Engineer: The binder covers a patch of strands and adjoining loops on the thiamine biosynthesis protein ThiS.
Target: MIEILINGEKNNFESSVSISELIIIKNLENLSVAVALNSEIINKSDFNVTFIKEGDKLDIVKPVGGG
Starting binder: MSELQKFILDKLEKIKGKSIKEKMKILKSVMDKELKKYKKEDVLNASEEIKGKLFEDFDEKDDEEQKEIGSRAVVLRMYIKQYLNQ

Computed backbone of the complex, before any changes:
């Protein structure tokens, strides 16, 4: 189990996943999104090679609603 | 654009090129007093409109520009969340 913060809220994953996979899990694949991992913007081209780990902080912004 | 939207957009343009940490520090210093002139609902609504404007044609921009837009969008979300929760 990996616990991370996404937009300030605790999220648990069975194992490490890439940012690309996390986008799919959160149903965000059809949106333009901005992602910061531990206060560093992750380029979209790097989503598939960037992996979450225990204690990571992820900030995801989408163009509509709730954040 | 409303006066509030113009204010927010102006401050976001002035922090281009800075780190997320520095952007956040600057936004706190320049926005806290001015936003108190508005209802929290109006602040939220204006920030959502500006967030939408930041993402206009986002997928058509190069990686460097997408990174800068993303940085400003993330900081705006972080700042507004903290501001509205105080």
């Amino acid at each position: 189990m990996i616990e991370i913060l996404i937009n300030g809220e605790k999220n648990n994953f069975e194992s490490s996943v890439s940012i690309s996979e996390l986008i799919i899990i959160k149903n965000l694949e059809n949106l333009s999104v901005a992602v910061a991992l531990n206060s560093e913007i992750i380029n979209k081209s790097d989503f598939n090679v960037t992996f979450i780990k225990e204690g990571d902080k992820l900030d995801i912004v989408k163009p509509v609603g709730g954040g | 654009m409303s006066e509030l939207q113009k204010f927010i957009l102006d401050k976001l343009e002035k922090i281009k090129g800075k780190s997320i940490k520095e952007k956040m520090k600057i936004l706190k210093s320049v926005m806290d007093k001015e936003l108190k002139k508005y209802k929290k609902e109006d602040v939220l609504n204006a920030s959502e409109e500006i967030k939408g404007k930041l993402f206009e044609d986002f997928d058509e921009k190069d990686d460097e520009e997408q990174k800068e837009i993303g940085s400003r969008a993330v900081v705006l979300r972080m700042y507004i969340k903290q501001y509205l929760n105080q």

Analyst: Binder helices 3 and 4 make most of the contact, around target A34, A36, I41 and V61. All structures and binding effects here are computed, not measured.

Engineer: One candidate combines E48->D, K51->D, F55->V and M78->L. Binder K51 meets target V61 to P63, F55 spans S32 to A34 and V61 to P63, and the others only graze ThiS. Does binding improve, weaken or hold?

Analyst: It likely weakens sharply. No reliable pose emerges. Losing the broad aromatic contact could be responsible, but the replacements can't be separated.

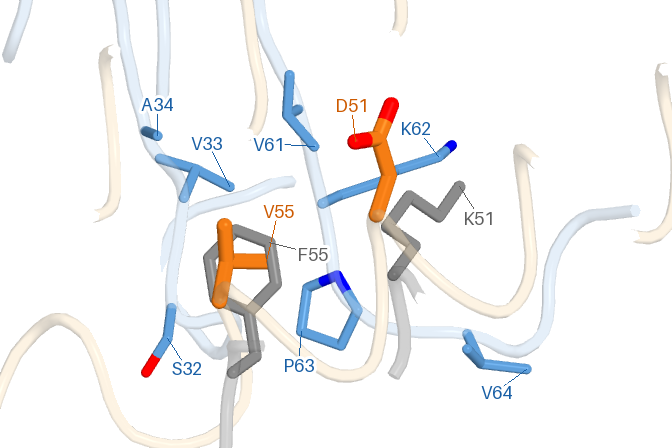
F55->V and K51->D near target S32 to A34 and V61 to V64, with old side chains gray, new ones orange and target residues blue. These views use one predicted model apiece and draw its polar contacts as dashes; the text goes by what most predictions agree on, which may be fewer bonds.

Engineer: Is the binder improved by I20->Q, E48->D, G52->Q and K67->S? I20 rests on target S39 and I41, K67 on I41, and the others brush the target's tail.

Analyst: It appears not; predicted binding is far worse. Binder Q20 and S67 hardly reach target I41, and D48 and Q52 make no lasting contact. Uncovering that greasy isoleucine probably costs something.

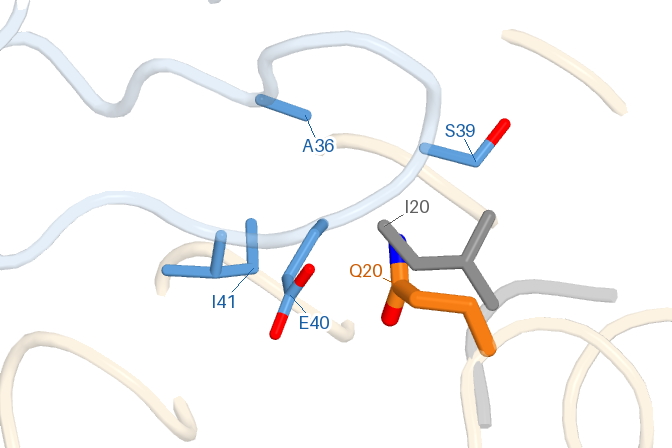
I20->Q beside target A36, S39, E40 and I41.

Engineer: Does V30->S with R77->H outperform the running best? V30 has no stable target contact; R77 touches target V61 and hydrogen-bonds to N7's backbone.

Analyst: No, it is predicted to underperform. Binder H77 keeps target V61 but loses N7, perhaps for lack of reach. V30->S may also contribute.

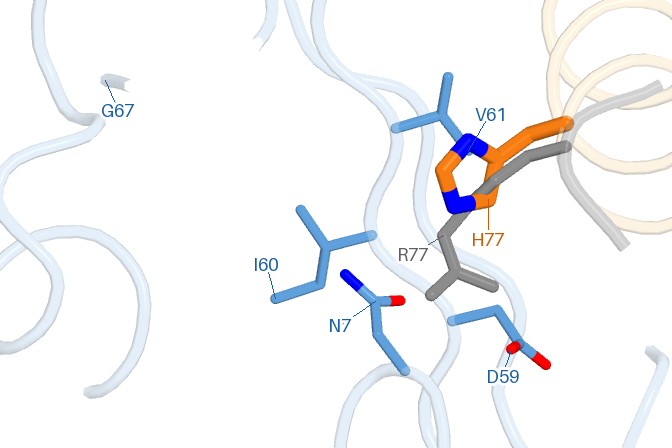
R77->H near target N7 and D59 to V61.

Engineer: Can I order F55->Q with D59->T without losing binding? Binder F55 covers the patch around target V33 and P63, and binder D59 hydrogen-bonds to target S32.

Analyst: No, binding likely drops steeply. The pose becomes uncertain. Glutamine seems a poor cover for nonpolar surface, though the loop replacement could matter too.

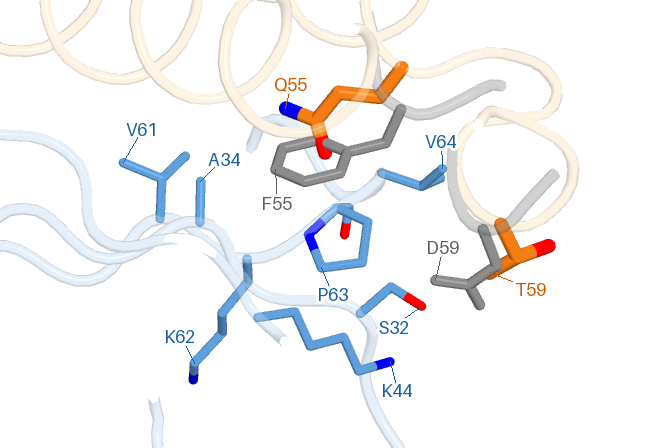
F55->Q and D59->T near target S32, A34, K44 and V61 to V64.

Engineer: Estimate the effect of D57->N with R77->Q. D57 makes no consistent target contact, while R77 meets target N7 and V61.

Analyst: Binding likely improves, making this the running best. Binder Q77 keeps target V61 and hydrogen-bonds to N7 and the I60 backbone, while binder M78 gains target D59. An amide both donates and accepts hydrogen bonds, which may suit this strand edge, though D57->N isn't ruled out.

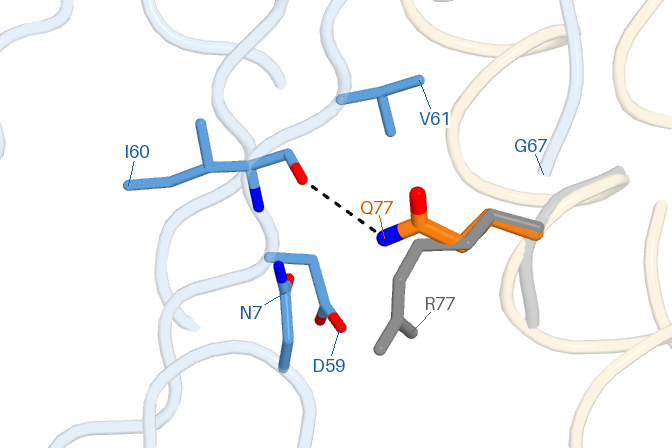
R77->Q near target N7 and D59 to V61.

Engineer: Does V74->N improve it? That valine sits against target A36, D59 and V61.

Analyst: Apparently not; computed binding falls a long way. Of those three, binder N74 keeps only V61, and binder I20 and S71 lose target I41. As a lone replacement, it suggests this site wants snug nonpolar packing.

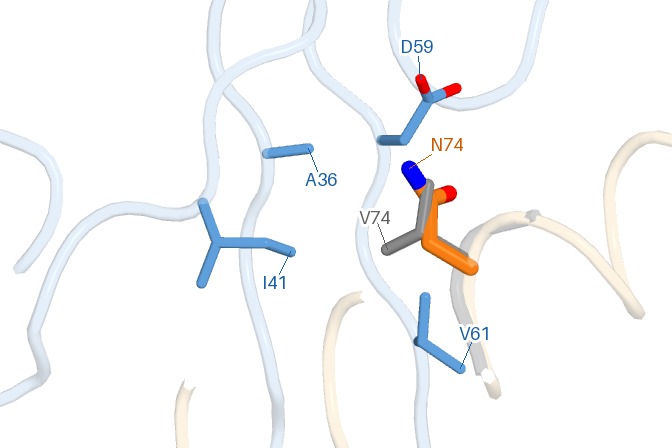
V74->N among target A36, I41, D59 and V61.

Engineer: Does A73->L beat the running best? The alanine, on helix 4, touches only target V61.

Analyst: Yes, it is predicted to, and it carries forward. Binder L73 reaches target A34 as well as V61, plausibly filling hydrophobic space that alanine leaves empty.

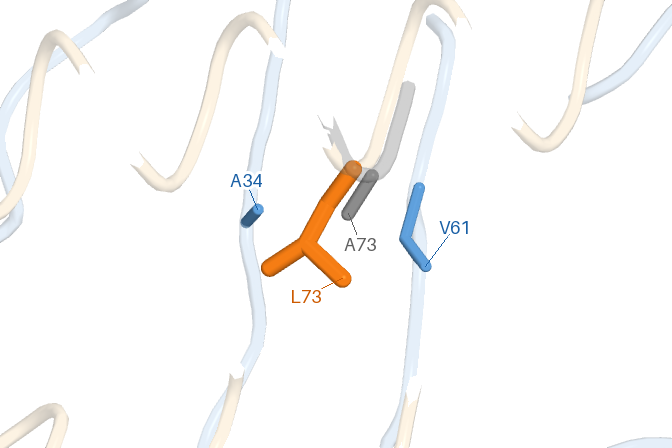
A73->L beside target A34 and V61.

Engineer: Is K51->R with L73->F safe to order? Both current residues lean on target V61, and L73 on A34 too.

Analyst: No, expect much weaker binding. No dependable pose is found. Two bulkier side chains may crowd target V61, but either could be the cause.

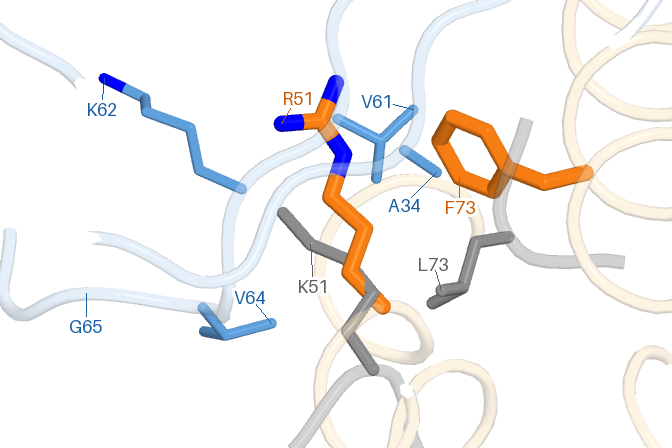
K51->R and L73->F around target A34, V61, K62, V64 and G65.

Engineer: Which way does binding go with F55->W, K67->E, V74->T and Q77->S? F55 covers target S32, V33 and V61 to P63; K67 meets I41, V74 the A36 patch, and Q77 bonds to N7 and I60.

Analyst: Likely far down. Binder W55 and E67 keep their contacts, but T74 and S77 only skim the target, and L73 loses its grip. Looser helix 4 packing is a plausible cause.

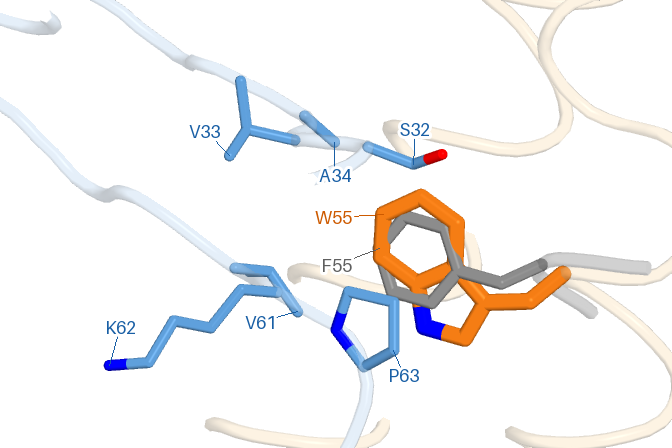
F55->W against target S32 to A34 and V61 to P63.

Engineer: Do E48->D, F55->W, G70->S and V74->H help? E48 now bonds to target G65's backbone, G70 grazes A34 and I41, and F55 and V74 sit as before.

Analyst: It appears not; predicted binding worsens. Yet binder W55 bonds to target K62's backbone, S70 contacts A34 and I41, and H74 bonds to D59. Binder D59 loses a salt bridge to target K44, and Q77 its bond to N7. These mixed contacts don't explain the result.

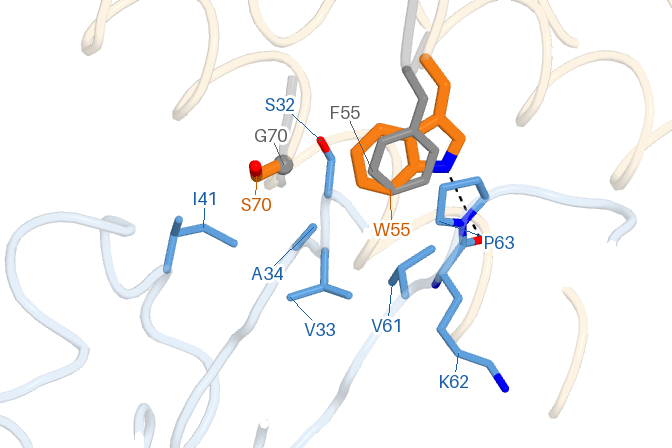
F55->W and G70->S near target S32 to A34, I41 and V61 to P63.

Engineer: Does K81->R outperform the running best? The lysine hydrogen-bonds to target N7's backbone.

Analyst: No, predicted binding is on par, so K81 stays. Binder R81 lies against target N7 and forms a salt bridge with target D59, apparently an even trade for the backbone bond.

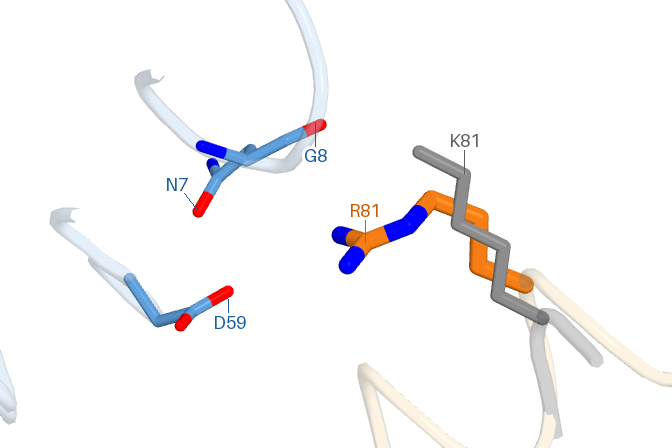
K81->R near target N7, G8 and D59.

Engineer: Can I order V74->A with Q77->K and keep binding? V74 touches target A36, D59 and V61; Q77 meets N7, I60 and V61.

Analyst: No, binding likely falls heavily. Binder A74 scarcely reaches the target, and K77 swaps both hydrogen bonds for one to target G67's backbone. A packing gap and the lost bonds may each contribute.

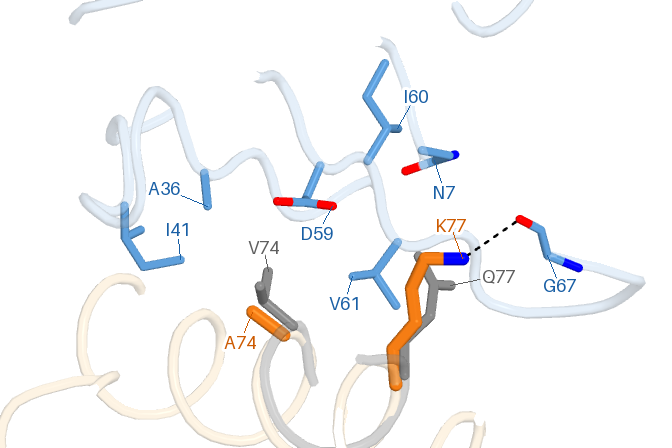
Q77->K and V74->A near target N7, A36, I41, D59 to V61 and G67.

Engineer: Estimate the effect of E48->K, K67->F, Q77->W and K81->D. E48 bonds to target G65, K67 lies on I41, and Q77 and K81 both bond to N7.

Analyst: Binding is likely much impaired. Binder K48 reaches target V64 and F67 adds N43, but W77 keeps only V61 and D81 loses contact. Giving up the hydrogen bonds around target N7 may outweigh the added packing.

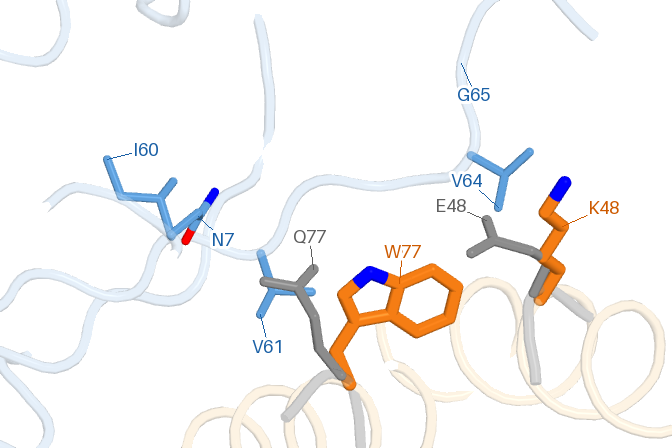
Q77->W and E48->K near target N7, I60, V61, V64 and G65.

Engineer: Is it improved by E49->Q, L54->D, F55->I and G70->E? The first two have no settled target contact, F55 covers the patch by target P63, and G70 brushes A34 and I41.

Analyst: It appears not; modelled binding is far poorer. The binder shifts pose, with I55 off the target and E70 bonding to target S32. Losing the ring or forcing a charge into tight space could explain it.

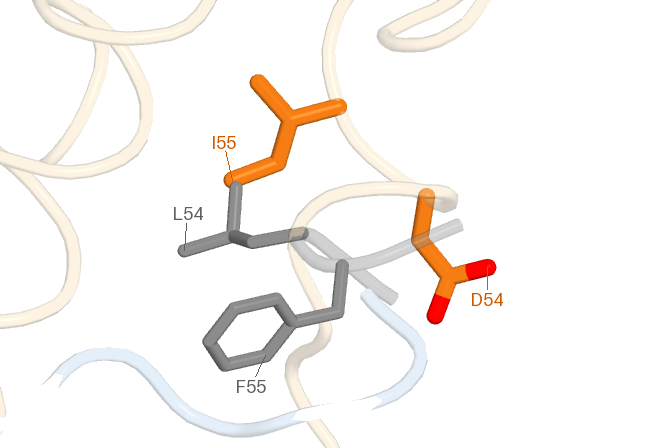
F55->I and L54->D, with the old binder laid onto the new pose and no target residue close enough to draw.

Engineer: Does L73->I with V74->D beat the running best? L73 touches target A34 and V61, and V74 touches A36, D59 and V61.

Analyst: No, it is predicted to fall well short. Binder I73 loses target A34, and D74 sits close to target D59, where the two negative charges probably repel.

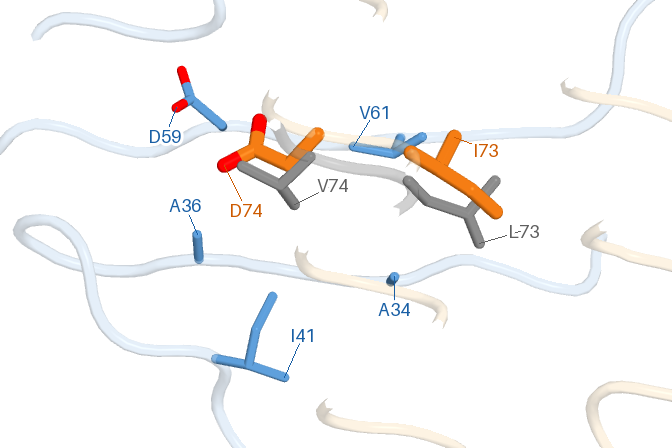
V74->D and L73->I among target A34, A36, I41, D59 and V61.

Engineer: Can I order K51->I, G52->N, D63->Y and G70->A without losing binding? K51 touches target V61, G52 nothing consistently, D63 meets N43, and G70 grazes A34 and I41.

Analyst: Yes, binding should improve, and this becomes the running best. Binder I51 keeps target V61, N52 bonds to V64's backbone, Y63 bonds to N43 and D46, and A70 nestles against A34 and I41. The salt bridge to target K44 goes, but closer packing and new hydrogen bonds seem to compensate. No single replacement can take the credit.

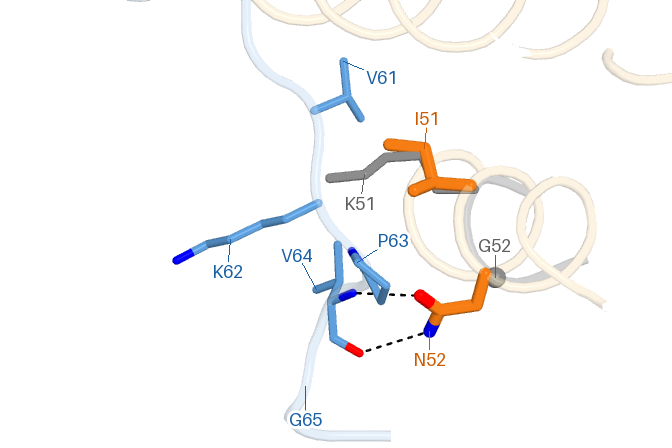
K51->I and G52->N along target V61 to G65.

Engineer: Which design is best overall?

Analyst: That one, with a confidently modelled interface and far better predicted binding than the start. It carries K51->I, G52->N, D57->N, D63->Y, G70->A, A73->L and R77->Q.
Final binder: MSELQKFILDKLEKIKGKSIKEKMKILKSVMDKELKKYKKEDVLNASEEIINKLFENFDEKDYEEQKEIASRLVVLQMYIKQYLNQ

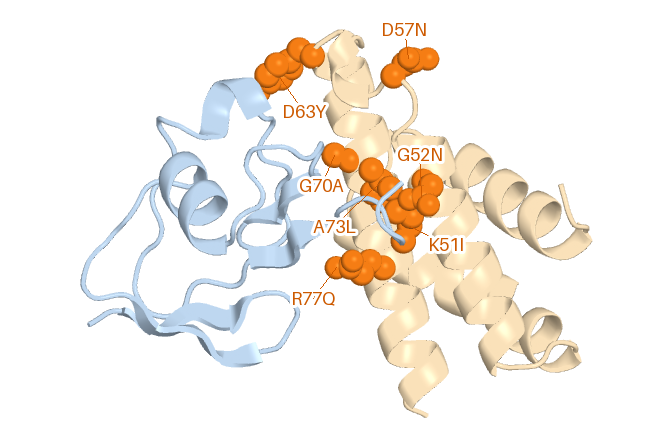
The final complex, target pale blue and binder pale orange, with side chains that differ from the start as orange spheres.

Engineer: So what does ThiS want from a binder?

Analyst: The predictions favor fitted nonpolar cover over target A34, A36, I41 and V61. Binder L73 and V74 have the clearest support, with I20, I51 and A70 around them and an aromatic F55 reaching toward target P63. At the rim, they favor hydrogen-bonding side chains: binder Q77 and K81 toward target N7 and, less certainly, N52 toward V64 and Y63 toward D46. They argue against shrinking F55, making position 74 smaller or polar, placing an acid beside target D59, and giving up the bonds to target N7.